A binder for this site on 2-amino-4-hydroxy-6-hydroxymethyldihydropteridine pyrophosphokinase from Desulfovibrionaceae must cope with charged and nonpolar groups lying close together. Helices, strands and loops bring arginines and aspartates alongside aliphatic and aromatic side chains. Covering the nonpolar surface is generally favorable, but any charge stripped of water in the process needs a new partner.

The target sequence is: MTEAFICLGSNLGNPEQNLTDALERIENEEGIRIKTLSSVYFTEPQNVKEQPWFANRVACLECDEHLSATELLKILLRIEIELGRDRSGAAVRFGPRMIDLDILFFGQDVVTSELLTLPHPRMTERAFVLVPLAEIASDMALPGKKILVREALNALSYRVDGQKIWQDE

The starting binder, a 119-residue nanobody (VHH), is: EVQLLESGGGLVQPGGSLRLSCAASGRGFSSYNMAWFRQAPGKERELVSEIDIVGFTLYADSVKGRFTISRDNSKNTLYLQMNSLKPEDTAVYYCNAFKSYLGEYYEYWGQGTLVTVSS

Here is the predicted structure of the unmutated complex.
Amino acid sequence: MTEAFICLGSNLGNPEQNLTDALERIENEEGIRIKTLSSVYFTEPQNVKEQPWFANRVACLECDEHLSATELLKILLRIEIELGRDRSGAAVRFGPRMIDLDILFFGQDVVTSELLTLPHPRMTERAFVLVPLAEIASDMALPGKKILVREALNALSYRVDGQKIWQDE
Amino acid sequence: EVQLLESGGGLVQPGGSLRLSCAASGRGFSSYNMAWFRQAPGKERELVSEIDIVGFTLYADSVKGRFTISRDNSKNTLYLQMNSLKPEDTAVYYCNAFKSYLGEYYEYWGQGTLVTVSS
Repeated sequence: MTEAFICLGSNLGNPEQNLTDALERIENEEGIRIKTLSSVYFTEPQNVKEQPWFANRVACLECDEHLSATELLKILLRIEIELGRDRSGAAVRFGPRMIDLDILFFGQDVVTSELLTLPHPRMTERAFVLVPLAEIASDMALPGKKILVREALNALSYRVDGQKIWQDE
Repeated sequence: EVQLLESGGGLVQPGGSLRLSCAASGRGFSSYNMAWFRQAPGKERELVSEIDIVGFTLYADSVKGRFTISRDNSKNTLYLQMNSLKPEDTAVYYCNAFKSYLGEYYEYWGQGTLVTVSS
């Protein structure tokens, strides 16, 4: 079994329900189990002002030995399409999706390609990733790095109040 | 940092076919989801078809079975094969590249190519 960590994010429609729907579809995938879930956190969008706040969550998945990081990516992209694109009319949107599913890391894999970079290259810059990740894996060493999750989080400048996160740019 | 240029538009009779191309320049074409949108006069821009980075496709109901989206990552090119064209398909067609990256959206548009379906 390989442990993979993913970040779920949504700021359209009903964001918390979108996270729940995504997790349900992930749990129904053959060869994948949800092992651990963080709490849901709420953060300001990073690069597009005037969007609603994001609901974010981190999940630890157990993946069968035969399931590769690329195969997990394909599964997550399909789920994003199924949930994030309303095909019936006016709700079809360019750009923003109902749900974003990003792989943070996959076992101890260190990958650099056009399709996939693992560990995710921006995860240590994002409080909305590291806060929920630290909730479930504070003492874990980041794959291919010499730091722990809690150490990466402590290096960021951010504020948390309950489940709301602010991070200055 | 991706630049998109559409081609292949033109005048065609109902029932005819056209093949649109979108040439991408810049780095990282294979990492972007690609889409075709269209905008008819007096109407809002609408999604026609999308193809993601792993090849999954989506079509608007109005074009299913008539249009085929494809991409060639070795040529940095997106295609739309349009068959059995109808007057209702008359629009400016736009190439779109986008990706989401931990709460950041990167999105680029082409200038569009006009398709006119008329007898």

All structures and binding outcomes here are computed, not measured. Residues are numbered sequentially along each chain, not by an antibody scheme, and CDR1 to CDR3 are the binder's recognition loops. Each step makes a replacement in the best design so far, the incumbent, and is judged against it.

## Step 1: G103I

With G103I, predicted binding holds. The CDR3 glycine only grazes target Asn47 and Phe128, whereas isoleucine rests against target Gly9, Phe54 and Phe128, and the backbone of binder Leu102 gains a hydrogen bond to target Asp102. These additions bring no evident benefit, and glycine stays.

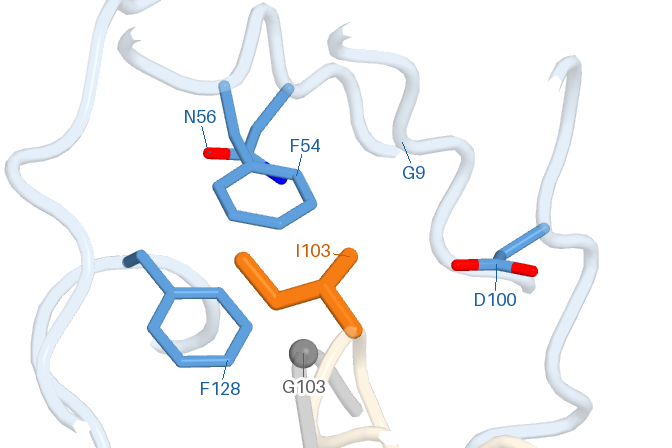
G103I beside target Gly9, Phe54 and Phe128, with the old side chain gray, the new one orange and target residues blue. Throughout, dashed lines are the polar contacts of just the one model drawn; the text follows the consensus of the predictions, so the two can differ.

## Step 2: F56Y

Incorporating F56Y is expected to leave affinity about the same. In CDR2, phenylalanine lies against the target's helical Arg78 and Ile81. Tyrosine keeps the Arg78 contact and hydrogen-bonds to it, but leaves Ile81. Binder Phe37 meets target Arg93, while target Arg85 gains both a salt bridge to binder Asp61 and a like-charged neighbor in binder Lys64. Gains and costs may cancel, and the incumbent stands.

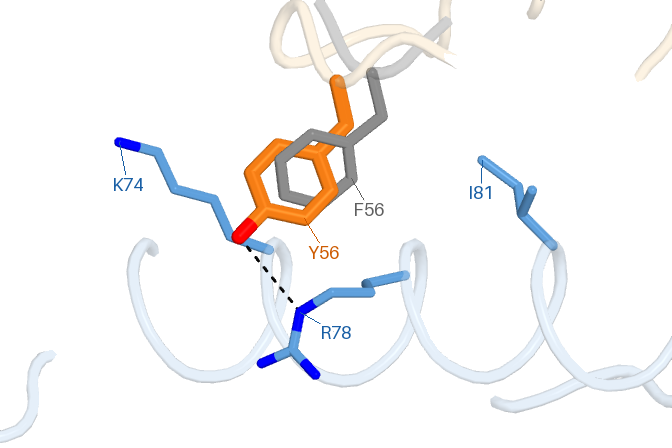
F56Y beside target Lys74, Arg78 and Ile81.

## Step 3: N33E

Swap in N33E and the modelled nanobody binds much like the incumbent. Asn33 in CDR1 has no lasting partner. In a shifted pose, glutamate forms a salt bridge with target Arg97 but approaches target Glu80, and binder Tyr105 meets target Phe54. Repulsion plausibly offsets attraction, and asparagine remains.

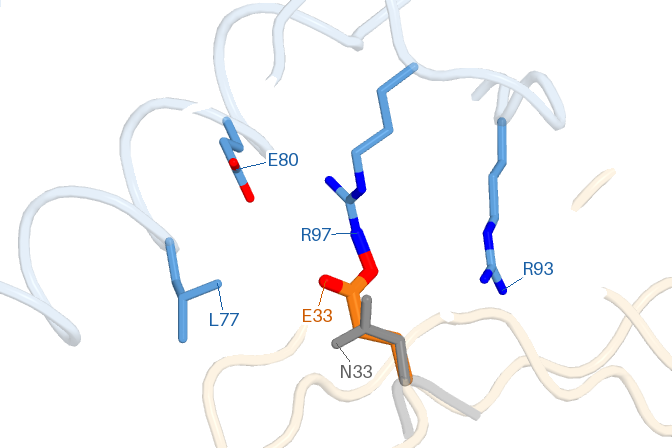
N33E near target Glu80, Arg93 and Arg97.

## Step 4: E104D

For E104D, predicted binding improves greatly. Both acids at this CDR3 position form salt bridges with target Arg122 and Arg126. Elsewhere, binder Val54 gains contact with target Leu115, and binder Phe56 loses target Ile81. The contacts hardly explain so large a gain, though the shorter aspartate may sacrifice less flexibility to make the same bridges. This variant becomes the incumbent.

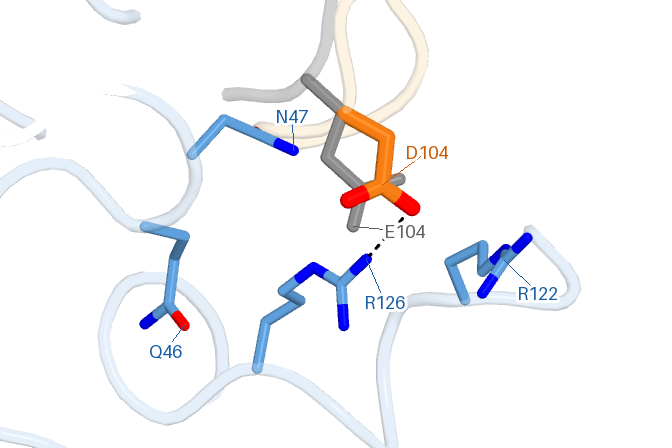
E104D with target Arg122 and Arg126.

## Step 5: E107D

Incorporating E107D is predicted to reduce affinity. The CDR3 glutamate brushes target Arg93 and Phe94, but aspartate finds no stable partner, and binder Val54 loses target Leu115. Here the longer acid may be needed to bring its charge near the arginine. Glutamate is kept.

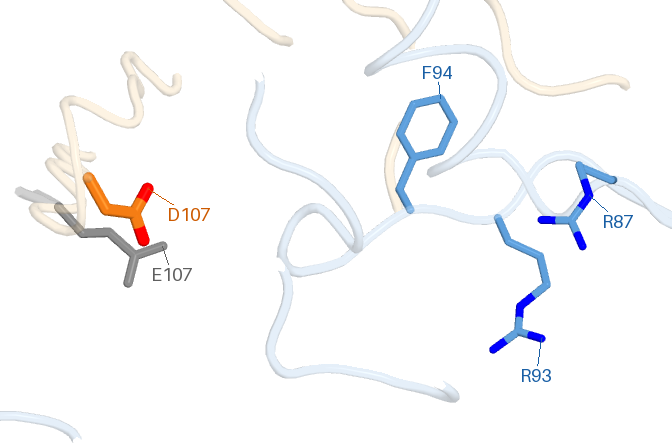
E107D near target Arg87, Arg93 and Phe94.

## Step 6: L102T

Swap in L102T and the result is a far weaker predicted binder. Leu102 in CDR3 nestles among target Cys7, Asp102, Leu104, His120, Arg122, Met123, Phe128 and Val129, its backbone hydrogen-bonded to target Arg126. The threonine variant cannot be placed reliably and is dropped. A smaller, more polar side chain probably fills this largely nonpolar pocket poorly.

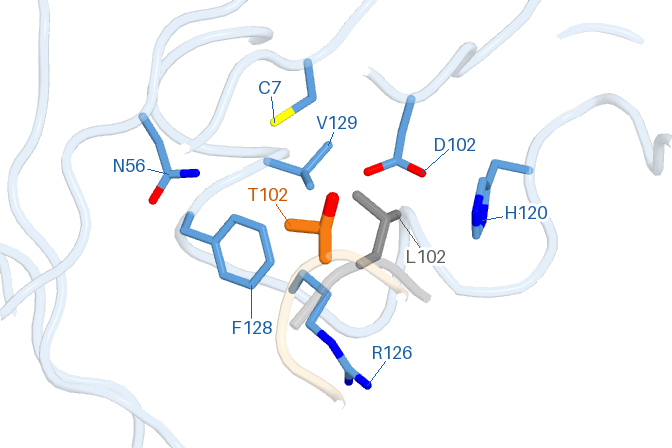
L102T laid onto the earlier design's pose, among target Cys7, His120, Phe128 and Val129.

## Step 7: L102I

With L102I, computed binding worsens sharply. Leucine's pocket contacts give way to no dependable arrangement, although isoleucine matches it in size and hydrophobicity. Shape therefore seems to matter: isoleucine, like threonine, branches next to the backbone, whereas leucine branches farther out. Leucine stays.

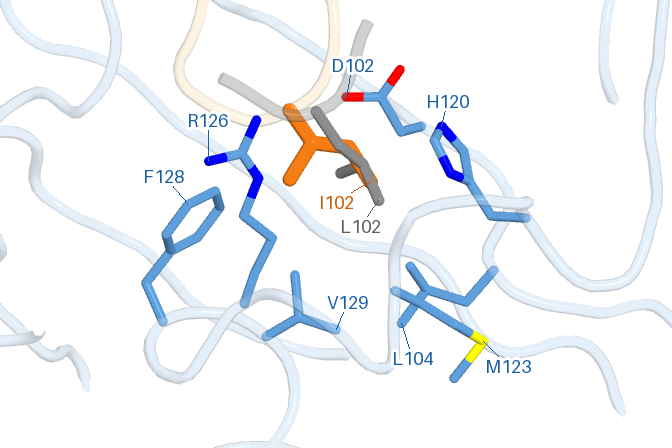
L102I among target Leu104, Met123, Phe128 and Val129.

## Step 8: V54Y

Incorporating V54Y is expected to cut affinity severely. Val54 in CDR2 fits against target Lys74 and Leu77 on a helix and Leu115 on a loop. The tyrosine variant yields no trustworthy pose, so crowding by its large ring is only an inference. It is set aside.

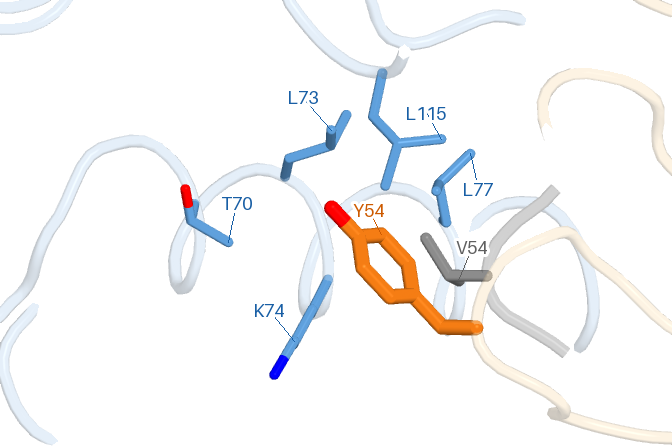
V54Y beside target Lys74, Leu77 and Leu115.

## Step 9: S100E

Swap in S100E and the binder ends up much weaker in the prediction. Ser100 in CDR3 lightly touches target Asp100, on a strand. No reliable complex emerges with glutamate, which would presumably push a larger, negative group toward that carboxylate. Serine is retained.

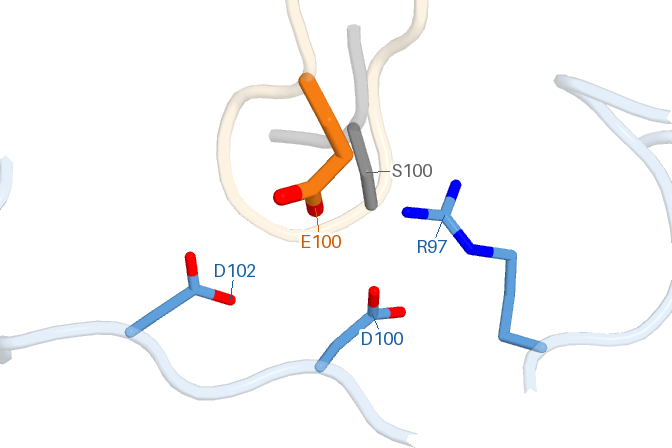
S100E near target Arg97, Asp100 and Asp102.

## Step 10: F98L

In the case of F98L, predicted binding worsens. Phe98 in CDR3 has no persistent target contact in the incumbent, while leucine meets target Arg87, so the contacts do not explain the loss. The ring, which is kept, may support the conformation of its own loop.

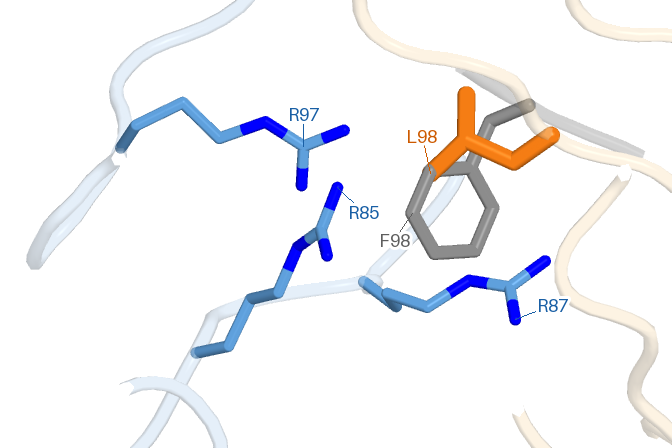
F98L near target Arg85, Arg87 and Arg97.

## Step 11: V54N

Incorporating V54N greatly lowers computed affinity. Valine's contacts with target Lys74, Leu77 and Leu115 give way to an uncertain pose. Asparagine is close to valine in size but polar, so this result and that of tyrosine together suggest a patch suited to compact, nonpolar groups. Valine remains.

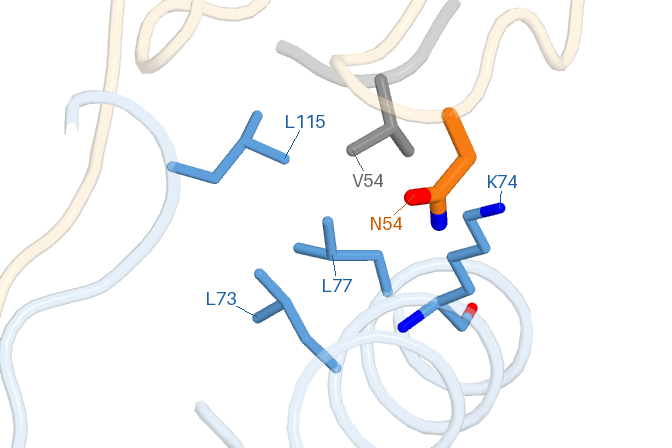
V54N beside target Leu73, Lys74, Leu77 and Leu115.

## Step 12: Y101S

Swap in Y101S and the design becomes a stronger predicted binder. The CDR3 tyrosine leans on target His120, Pro121 and Arg122, whereas serine hydrogen-bonds to target Asp102 and His120. The backbone of binder Leu102 also bonds to target Asp102, and packing against target Arg122 passes from binder Leu102 to binder Asp104. The small hydroxyl side chain may better satisfy the pocket's polar groups. Y101S joins E104D in the incumbent.

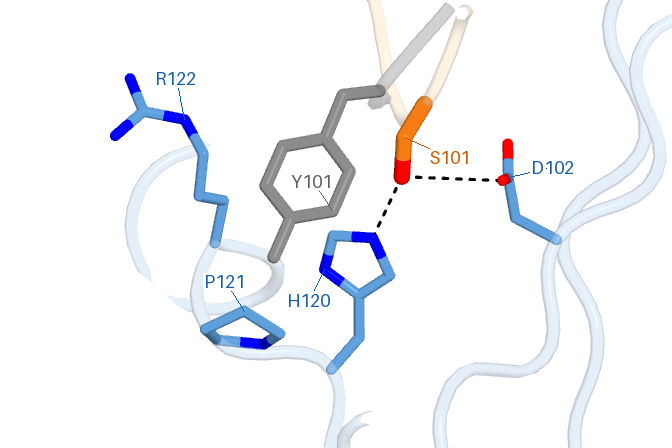
Y101S with target Asp102, His120, Pro121 and Arg122.

## Step 13: D52N

With D52N, modelled binding improves. Asp52 in CDR2 lies against target Ile81, while asparagine hydrogen-bonds to the backbone of target Leu77. An amide can donate a hydrogen bond that a carboxylate cannot, and it probably costs less to bury against this helix. The replacement is carried forward.

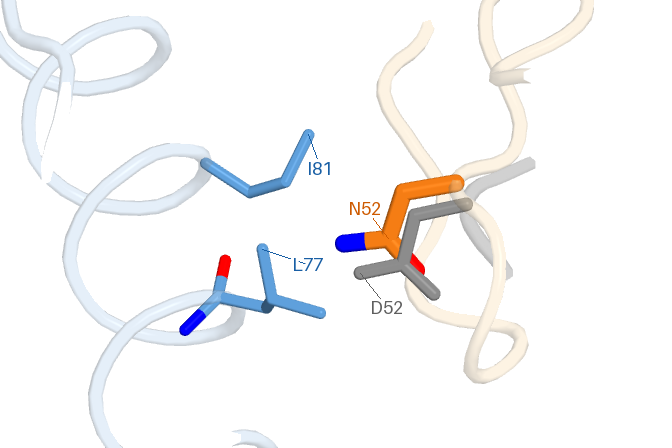
D52N beside target Leu77 and Ile81.

## Step 14: S101Y

Incorporating S101Y, a reversion, is expected to leave affinity essentially unchanged. Tyrosine again covers target His120, Pro121 and Arg122, and the hydrogen bonds and packing gained in step 12 disappear. The pose shifts, however: binder Glu44 forms a salt bridge with target Arg93, and binder Asn52 and Val54 meet target Ile81 and Leu115, respectively. These gains may compensate, suggesting that serine's earlier advantage depends on the residue at binder position 52. The incumbent keeps serine.

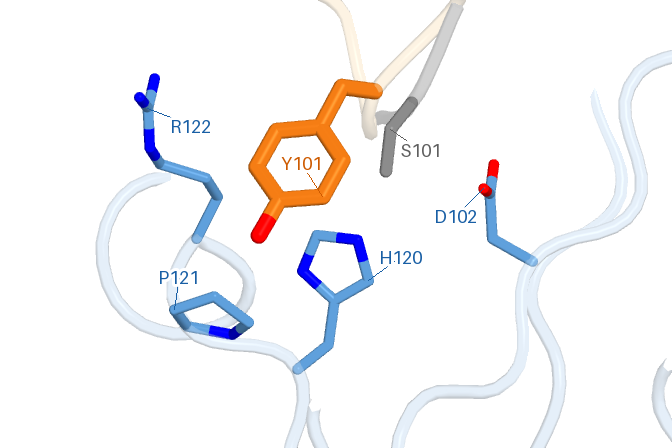
S101Y with target Asp102, His120, Pro121 and Arg122.

## Step 15: L102N

Swap in L102N and the nanobody is predicted to bind far more weakly. Asparagine preserves the backbone hydrogen bonds to target Asp102 and Arg126 and adds a bond to target His120, but its packing shrinks to target His120 and Phe128. Binder Tyr105 gains target Arg97, while binder Val54 and Asp104 lose packing against target Lys74 and Arg122, respectively. The new bond apparently cannot repay the lost nonpolar contact, and leucine is retained.

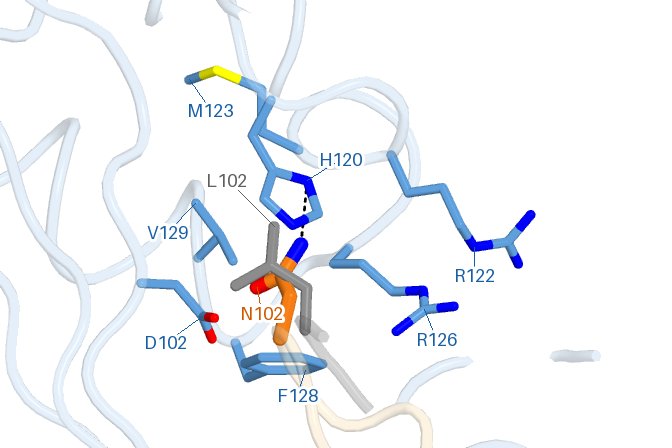
L102N among target Asp102, His120, Arg126 and Phe128.

## Step 16: L102P

For L102P, computed binding worsens greatly. In a shifted pose, proline touches target Cys7, Leu8, Gly9, Asp100, Asp102 and Phe128, abandoning Leu104, His120, Met123 and Val129. Its backbone bonds to target Asn56 instead of Asp102 and Arg126. Binder Ser101 loses its hydrogen bonds, binder Val54 trades target Lys74 for Leu115, and binder Asp104 gains target Asn47. Proline's rigid ring and missing backbone NH probably disrupt the loop's fit. The incumbent stands.

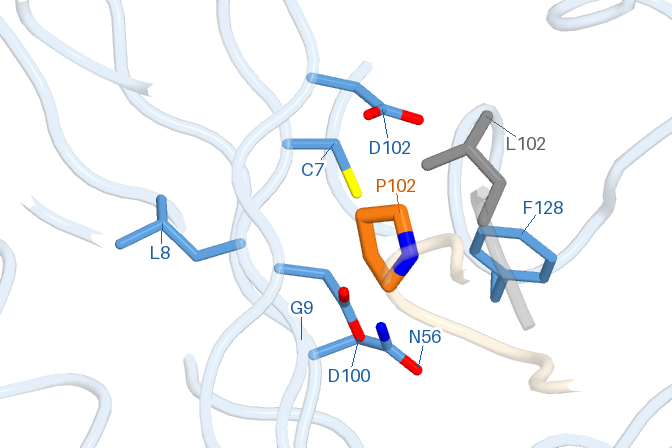
L102P with the old binder laid onto the new pose, near target Cys7, Asn56, Asp102 and Phe128.

## What the predictions favor

The best design overall carries D52N+Y101S+E104D and is predicted to bind far better than the start, with a confidently modelled interface.

Its sequence is: EVQLLESGGGLVQPGGSLRLSCAASGRGFSSYNMAWFRQAPGKERELVSEINIVGFTLYADSVKGRFTISRDNSKNTLYLQMNSLKPEDTAVYYCNAFKSSLGDYYEYWGQGTLVTVSS

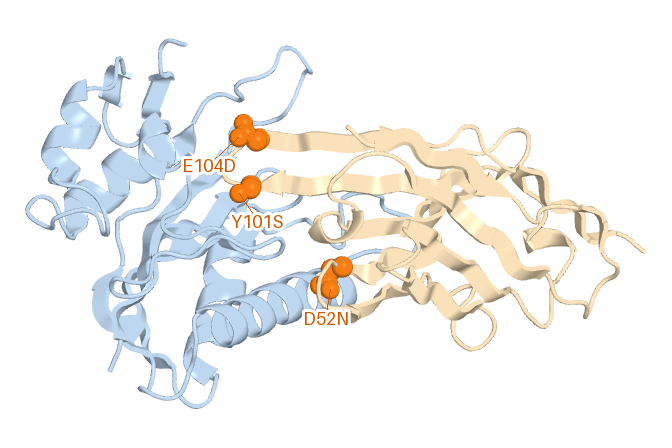
The whole final complex, with the target pale blue, the binder pale orange and the side chains of D52N+Y101S+E104D as orange spheres.

The predictions favor a CDR3 anchored by leucine at binder position 102, filling the pocket around target Met123, Phe128 and Val129 while its backbone makes hydrogen bonds. Beside it, binder position 104 does best with the short acid aspartate, paired with target Arg122 and Arg126. Small, neutral Ser100 in the binder hydrogen-bonds to target Asp100. Serine also suits binder position 101, although tyrosine does about as well once binder Asn52 is present.

Along the target helix, CDR2 is best served by a neutral amide at position 52 and a compact, nonpolar valine at 54, with further packing from binder Ile53, Phe56 and Leu58. Binder Ser30 hydrogen-bonds to target Glu114, and binder Glu107 forms a salt bridge with target Arg93.

In the binder, the predictions disfavor polar, β-branched or proline residues at 102, bulk or polarity at 54, glutamate at 100, a shorter acid at 107 and leucine in place of the ring at 98. Added contacts at 33, 56 and 103 bring no clear gain, so predicted affinity seems to depend more on matching side-chain length, shape and charge than on accumulating contacts.